Client: The target is a STAS domain-containing protein from Sphingomonas, with this sequence: MSITLVTAAEDLCLPTIGLLADQLEGAIAPCGTVRLDLSAVAAPDLSVVQLVQSARVTADRRGCDFALAAPAGERLQKLLDRAGFLPCPTPEHTQFWFHGDSPQ

The starting binder is a nanobody, numbered sequentially along its chain: EVQLVESGGGLVQPGGSLRLSCAASGFTIRYLTMHWVRQAPGKGLEWIGRILPGGRTQYAPSLKSLVTISRDNSKNTLYLQMNSLRAEDTATYYCVRSDYREDEEPFDHWGQGTTVTVSS

Folding the sequences together gives this model.
Amino acid sequence: MSITLVTAAEDLCLPTIGLLADQLEGAIAPCGTVRLDLSAVAAPDLSVVQLVQSARVTADRRGCDFALAAPAGERLQKLLDRAGFLPCPTPEHTQFWFHGDSPQ
Amino acid sequence: EVQLVESGGGLVQPGGSLRLSCAASGFTIRYLTMHWVRQAPGKGLEWIGRILPGGRTQYAPSLKSLVTISRDNSKNTLYLQMNSLRAEDTATYYCVRSDYREDEEPFDHWGQGTTVTVSS
């Protein structure tokens, strides 16, 4: 049983998102386990959130266990809040993005 | 604190069926991937299968027709149904939770295990 770690680059944002998208497409395999590490990303934008949500859908479809390697950091938390994800968080959102810890 | 408690093991005849339970506390099993593994006496760990947060199940190819993993989210309990049991299924069975980290251990929490003995 092995975990595939995908580590996002510090400069991940809309102009550079395609590289991570390609990595995730290749890493998300049936019966696989993938952990995405966003901790190095300095200034995430909405493209990061959109890619992660797309990867969650792809992983569910392919039967891959996909999650973040660490809870979303402060900058990503603020982005999720501005994008409307946090005002009404579900237990599922709290578990996925914050490993069960409430962001408030 | 996170706890996993397996139960339902015992002595069964070859060809029989058995359902194991794993009661979880300290976290909600619905939102995490949960696994069943087993260890026969004197052997290494064998992965049986898993259930993903979305409910999809996956099994070791050699066991696919013999086992079913399910859960009852209202009871926070994971189940393993085993059918057509054989002497080689004699083992201690563990429910385990997936780890978020890439460290040496793929599972961060284990139960104490429940022992199944299939006597011929």
């Amino acid at each position: 049983m092995s975990i595939t770690l995908v580590t996002a680059a510090e400069d991940l944002c809309l102009p550079t998102i395609g590289l991570l998208a390609d990595q995730l497409e290749g890493a998300i395999a049936p019966c696989g386990t993938v952990r995405l590490d966003l901790s190095a990303v300095a200034a995430p934008d909405l493209s990061v959130v959109q890619l992660v949500q797309s990867a969650r859908v792809t992983a569910d479809r392919r039967g891959c266990d996909f999650a973040l390697a660490a809870p979303a950091g402060e900058r990503l938390q603020k982005l999720l809040d501005r994008a409307g994800f946090l005002p009404c968080p579900t237990p599922e959102h709290t578990q996925f993005w914050f490993h069960g810890d409430s962001p408030q | 604190e996170v706890q996993l408690v397996e139960s339902g093991g015992g002595l069964v005849q070859p060809g029989g069926s058995l359902r194991l339970s794993c009661a979880a506390s300290g976290f909600t099993i619905r939102y995490l991937t949960m696994h069943w593994v087993r260890q026969a006496p004197g052997k290494g760990l064998e992965w049986i299968g898993r259930i993903l947060p979305g409910g999809r199940t996956q099994y070791a190819p050699s066991l696919k027709s013999l086992v079913t993993i399910s859960r009852d989210n209202s009871k926070n309990t994971l189940y393993l149904q085993m059918n057509s049991l054989r002497a080689e299924d004699t083992a201690t069975y563990y429910c385990v939770r997936s780890d978020y980290r890439e460290d040496e251990e793929p599972f961060d929490h284990w139960g104490q295990g429940t022992t199944v003995t299939v006597s011929s």

Consultant: Every structure and binding effect here is a computer prediction, not a measurement.

Client: How does the binder fare with Tyr31His, Leu52Asn, Arg56Asn and Glu102Val?

Consultant: That mutant ranks far worse, so the start remains the current lead. In it, binder Tyr31 rests against target Pro91, Glu92 and Gln95, and Leu52 against target Gly63 and Asp65. Arg56 hydrogen-bonds to the target backbone at Asp60 and Arg61, while Glu102 meets target Leu5. The mutant cannot be placed reliably, and no single mutation can be blamed.

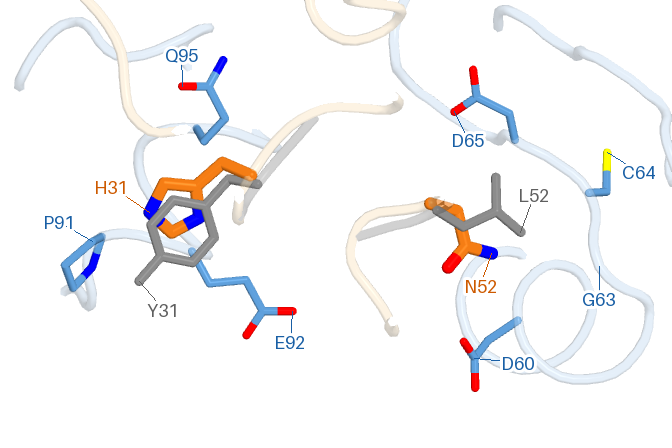
Tyr31His and Leu52Asn overlaid on the starting pose, with old side chains gray, new ones orange and target residues, including Asp65 and Gln95, blue. Each close-up shows one of several predicted models, with close polar atoms joined by dashes; the discussion ignores those that don't recur across predictions.

Client: What about Pro106Asp alone?

Consultant: It is expected to reduce affinity sharply. Pro106, in CDR3, lies against target Met1, and the mutant has no dependable binding mode. A charge probably suits that greasy neighbor poorly, and losing proline may also loosen the loop.

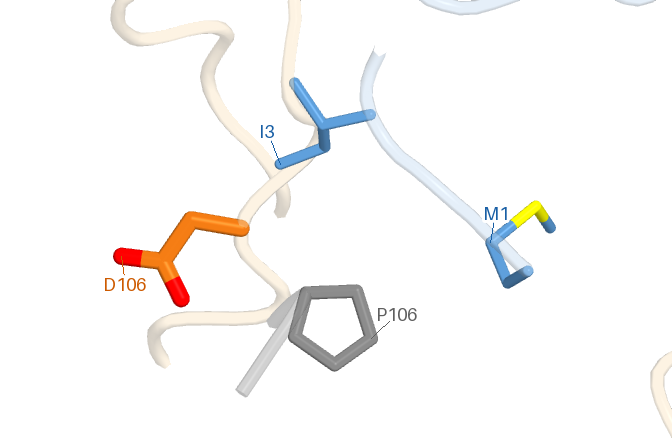
Pro106Asp overlaid on the starting pose, near target Met1 and Ile3.

Client: And Leu32Tyr, Arg56Gly, Glu102His and Pro106Asp together?

Consultant: This ranks far worse than the start, with an uncertain placement. It alters the residues meeting target Gln95, Leu5 and Met1, and removes the arginine that reaches the target backbone. Pro106Asp could account for the drop by itself, so we learn little about the others.

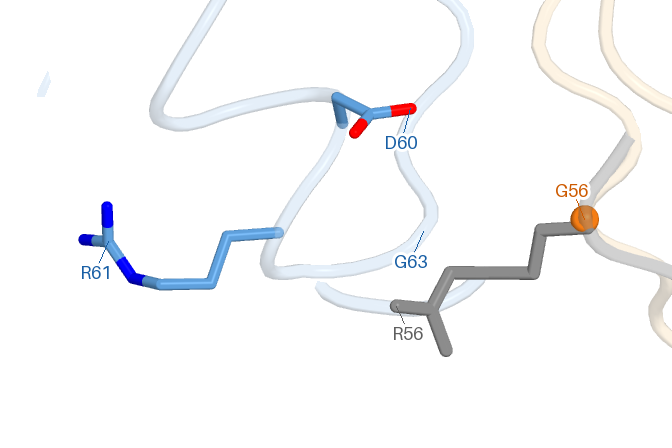
Arg56Gly overlaid on the starting pose, beside target Asp60, Arg61 and Gly63.

Client: What does Tyr31Leu do?

Consultant: It is expected to enhance affinity, and this mutant becomes the current lead. The CDR1 leucine touches target Pro91, Glu92 and Gln95, just as tyrosine does. Elsewhere, binder Arg30 gains a salt bridge to target Glu92, and Arg56 gains contact with target Gly63. The smaller hydrophobic side chain may let the binder settle more snugly against this helix.

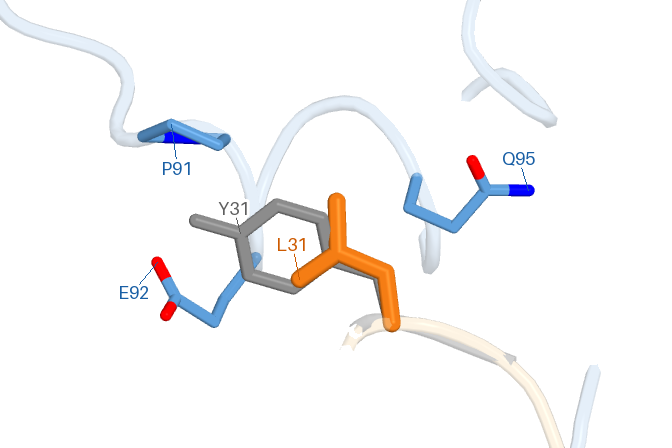
Tyr31Leu beside target Pro91, Glu92 and Gln95.

Client: Suppose we add Arg30Ser, Arg50His, Gln58Met and Asp99Ser.

Consultant: The mutant ranks better, and all four carry forward. In CDR2, His50 keeps the contact with target Cys31 and the hydrogen bond to the Gly63 backbone, but gives up arginine's bonds to target Gly32 and Thr33. Met58 trades a hydrogen bond to Gly63 for broader packing across target Pro30, Cys31 and Gly63, a patch suited to a flexible, nonpolar chain.

Ser30 loses the salt bridge, while Ser99 still bonds to target Arg35 through its own backbone. Binder Trp47 and Arg56 also gain contact with target Cys31 and Arg61, respectively. This comparison alone cannot divide the credit.

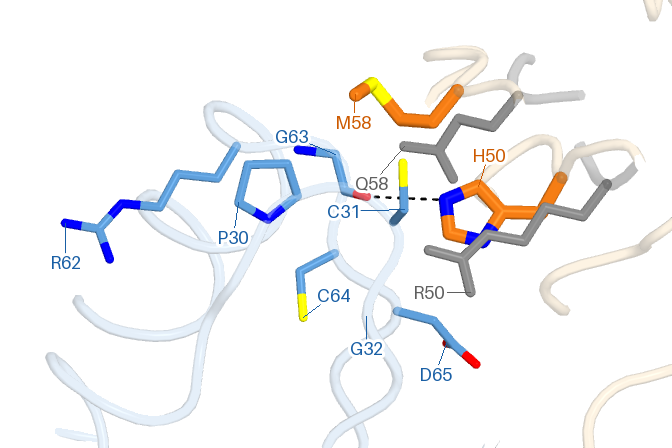
Arg50His and Gln58Met near target Pro30, Cys31, Gly32 and Gly63.

Client: What happens with Leu31Tyr in this background?

Consultant: Predicted affinity falls, so leucine stays. Tyrosine meets the same target residues, but binder Arg56 loses its contact with target Arg61. Leucine is now preferred in two backgrounds, which suggests that bulk here affects how the neighboring loop sits.

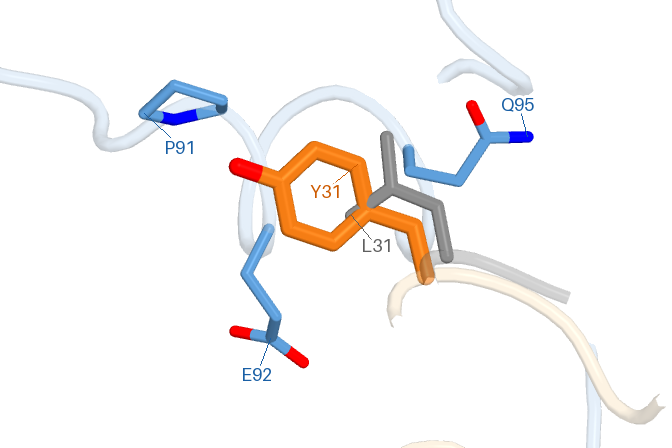
Leu31Tyr beside target Pro91, Glu92 and Gln95.

Client: How about Tyr100Asn?

Consultant: It ranks worse than the current lead. Tyr100, in CDR3, lies against target Ala67 and His99 and hydrogen-bonds to Gln95. Asparagine keeps only the His99 contact. It is probably too short to replace a ring that offers both a broad surface and a distant hydroxyl.

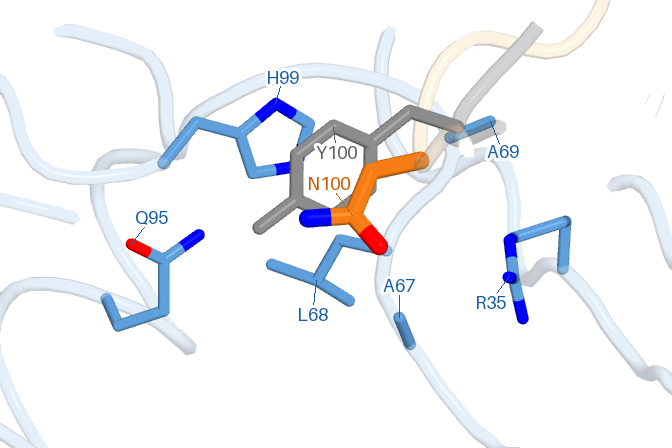
Tyr100Asn among target Arg35, Ala67, Gln95 and His99.

Client: And Phe107Leu?

Consultant: That is expected to reduce affinity greatly. Either residue at this CDR3 position touches target Met1, so the contacts do not explain the loss. The aromatic ring might fill the space better or support the loop's shape.

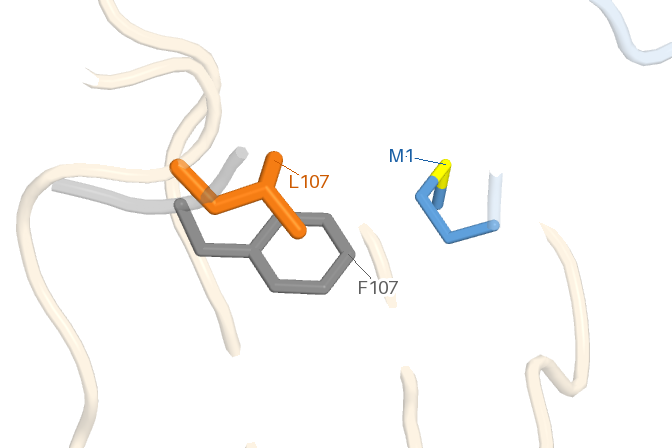
Phe107Leu next to target Met1.

Client: What is the effect of His50Arg?

Consultant: The mutant ranks far worse. Arginine regains its hydrogen bonds to target Gly32 and Thr33, but binder Trp47, Arg56 and Met58 lose contact with target Cys31, Gly63 and Pro30, respectively. The longer side chain seems to make its bonds at the expense of its neighbors' packing. This isolates histidine as the preferred residue in this background, and shows why extra hydrogen bonds need not help.

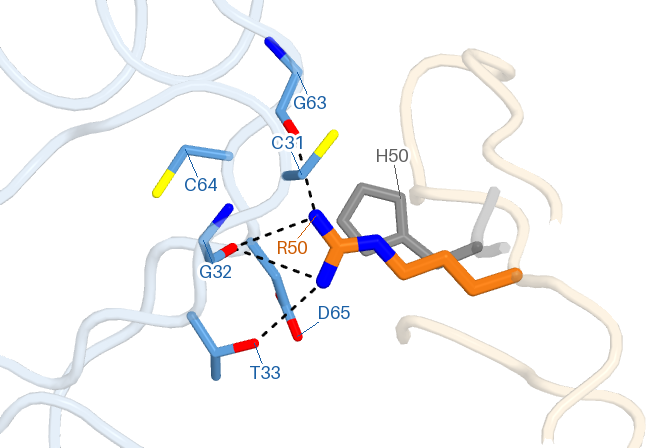
His50Arg near target Cys31, Gly32, Thr33 and Gly63.

Client: Take Leu52Phe, Gly54His, Met58Phe and Glu102Tyr as a set.

Consultant: A large drop in affinity is predicted, with no trustworthy placement. In the current lead, Leu52 covers target Gly63, Cys64 and Asp65, Met58 covers the Cys31 patch, Gly54 grazes target Asp60, and Glu102 meets target Ile3 and Leu5. Every mutation adds a ring, so crowding is plausible, though its location is unknown.

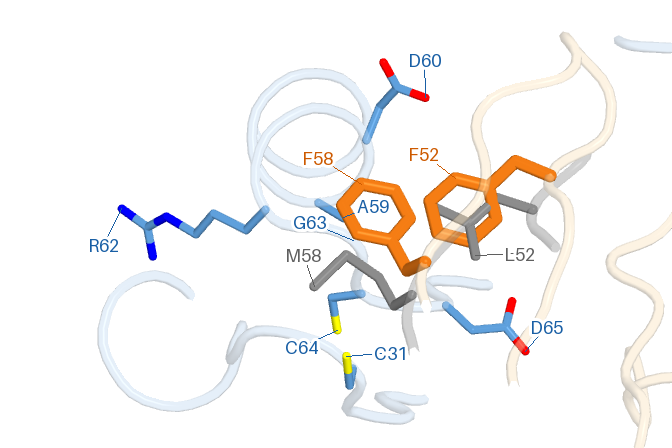
Leu52Phe and Met58Phe near target Cys31, Gly63, Cys64 and Asp65.

Client: What about Met58Trp by itself?

Consultant: It ranks far below the current lead. Tryptophan still touches target Cys31 and Gly63, but exchanges Pro30 for Arg62, and binder Arg56 loses contact with Gly63. Being hydrophobic is apparently not enough: methionine can probably bend along this surface in a way that a rigid indole cannot.

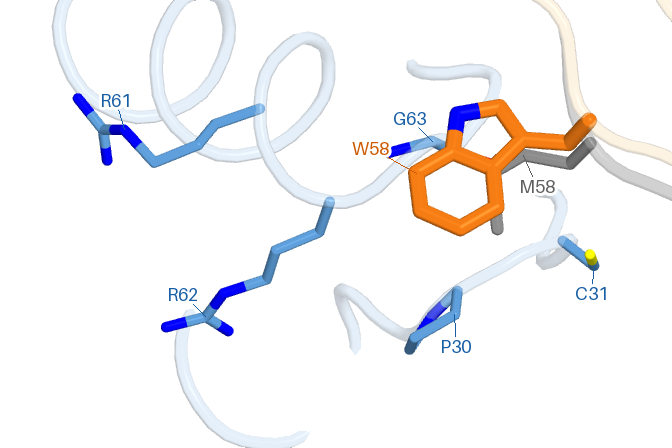
Met58Trp beside target Pro30, Cys31, Arg62 and Gly63.

Client: How do Leu31Arg, His50Tyr, Leu52Met and Tyr100Ile perform?

Consultant: Together they are expected to reduce affinity severely. The mutant's contacts are uncertain, so I can only reason from those of the current lead. Arginine brings charge where leucine meets target Pro91, tyrosine adds bulk near target Cys31, and methionine reshapes the contact around target Cys64. Isoleucine cannot make Tyr100's side-chain hydrogen bond to target Gln95. Any of these could contribute.

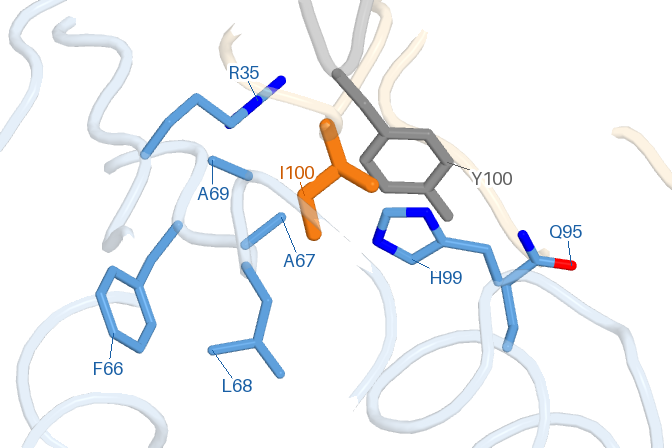
Tyr100Ile overlaid on the current lead's pose, near target Ala67, Gln95 and His99.

Client: And Leu31Ser, Gly54Lys, Met58Phe and Glu105Tyr?

Consultant: That combination ranks far worse and yields no convincing complex. Serine offers less surface to the target helix around Pro91, and phenylalanine puts a rigid ring at the Cys31 patch, recalling Met58Trp. Gly54 and Glu105 only brush target Asp60 and Ile3, but their replacements could matter too.

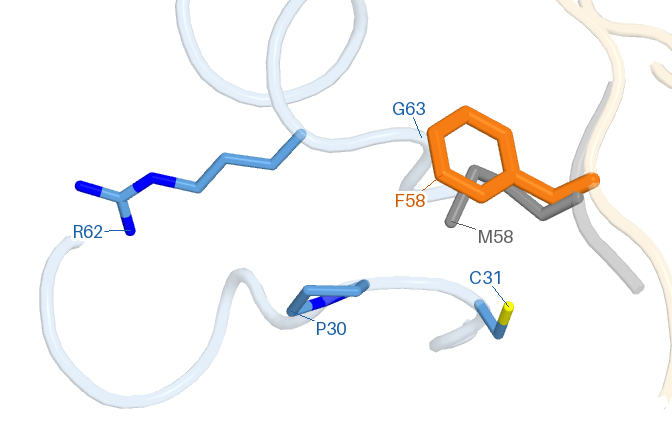
Met58Phe beside target Pro30, Cys31, Arg62 and Gly63.

Client: What comes of His50Arg, Leu52Asn, Arg56Gln and Arg101Tyr?

Consultant: Predicted affinity drops steeply, and the binding mode is unresolved. His50Arg is already unfavorable alone. In addition, asparagine makes the contact with target Gly63 through Asp65 more polar, and glutamine may fall short of the target Asp60 backbone. Arg101 makes only glancing contact with target Ile3 and Ala69, and the effect of replacing it cannot be separated out.

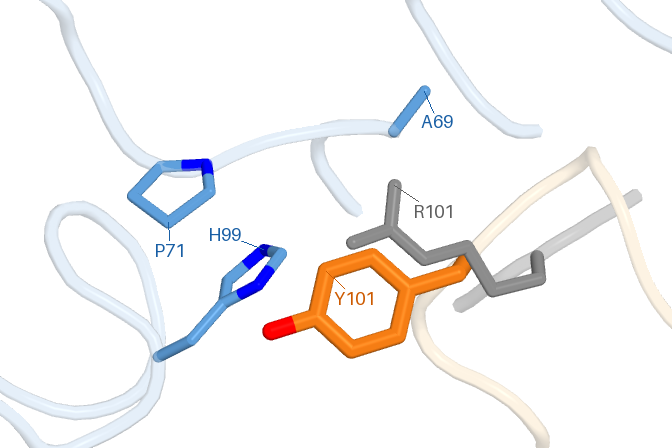
Arg101Tyr overlaid on the current lead's pose, near target Ala69, Pro71 and His99.

Client: What does Glu105Gly do?

Consultant: It is expected to enhance affinity greatly, making this mutant the current lead. Both glutamate and glycine only skim target Ile3, so direct contacts do not explain the gain. Glycine might let CDR3 turn more comfortably just before Pro106 and Phe107, or removing a negative charge might help.

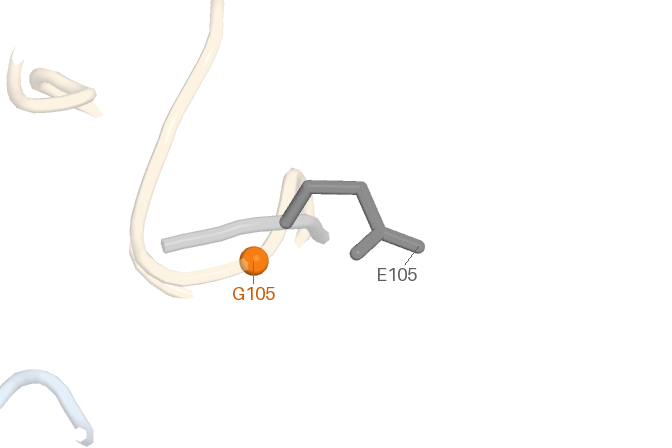
Glu105Gly, with no target residue close enough to be drawn.

Client: How about Arg56Trp?

Consultant: It ranks far worse than the current lead and cannot be positioned with confidence. Arg56 hydrogen-bonds to the backbone of target Asp60 and lies along Arg61. A slender, positive side chain suits the exposed carbonyls at a helix end, and tryptophan probably cannot reproduce that fit.

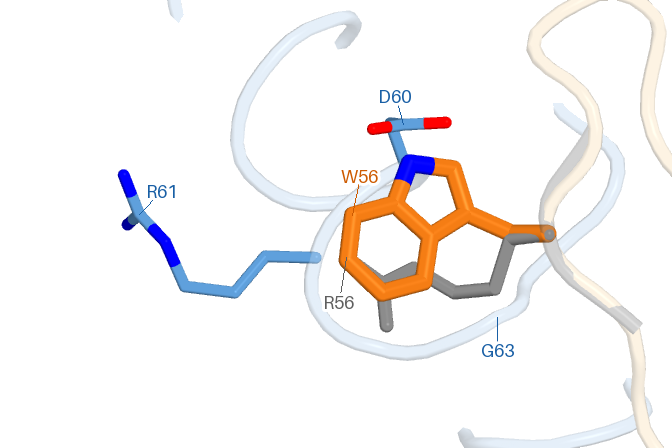
Arg56Trp overlaid on the current lead's pose, beside target Asp60, Arg61 and Gly63.

Client: And Leu31Ser, Arg56Asn, Ser98His and Tyr100Ser?

Consultant: The expected affinity is much lower, and no reliable arrangement emerges. The mutations at 31, 56 and 100 shorten side chains that reach the target around Pro91, Asp60 and Ala67, respectively. Histidine also replaces a small serine that hydrogen-bonds to target Asp65. Lost packing and new crowding are both plausible.

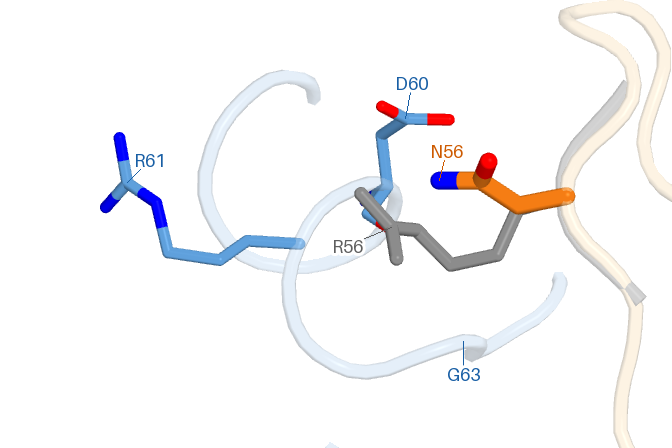
Arg56Asn overlaid on the current lead's pose, beside target Asp60, Arg61 and Gly63.

Client: Which design is best overall?

Consultant: The one carrying Arg30Ser, Tyr31Leu, Arg50His, Gln58Met, Asp99Ser and Glu105Gly. It ranks far better than the start, and its interface is predicted with confidence. Its sequence is: EVQLVESGGGLVQPGGSLRLSCAASGFTISLLTMHWVRQAPGKGLEWIGHILPGGRTMYAPSLKSLVTISRDNSKNTLYLQMNSLRAEDTATYYCVRSSYREDEGPFDHWGQGTTVTVSS

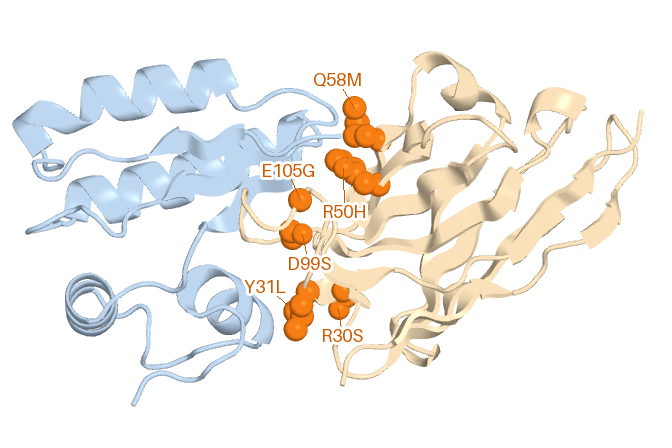
The whole final complex, with the target pale blue, the binder pale orange and side chains that differ from the start as orange spheres.

Client: So what does this target want from a binder?

Consultant: The predictions favor close packing by moderately sized side chains, supported by hydrogen bonds to the target backbone. In CDR2, that means compact His50 and flexible Met58 at target Cys31 and Gly63, with long, positive Arg56 reaching target Asp60. Against the target's Pro91 helix, leucine is preferred to tyrosine at binder position 31.

In CDR3, they favor Tyr100, whose ring and hydroxyl can span target Ala67, His99 and Gln95. They also favor nonpolar Pro106 and aromatic Phe107 at target Met1, preceded by glycine at 105, even though that glycine hardly meets the target.

Other modelled contacts are not tested individually. Framework Leu45 and Trp47 also flank target Met1, binder Thr33 and Ser98 hydrogen-bond to target Asp65, Leu52 covers target Gly63 through Asp65, and Glu102 lies against target Ile3 and Leu5.

The predictions argue against arginine at 50, tryptophan at 56 or 58, aspartate at 106, and replacing the rings at 100 or 107 with smaller side chains. They also favor judging a mutation by its effect on neighboring contacts, since a new hydrogen bond can come with poorer packing around it.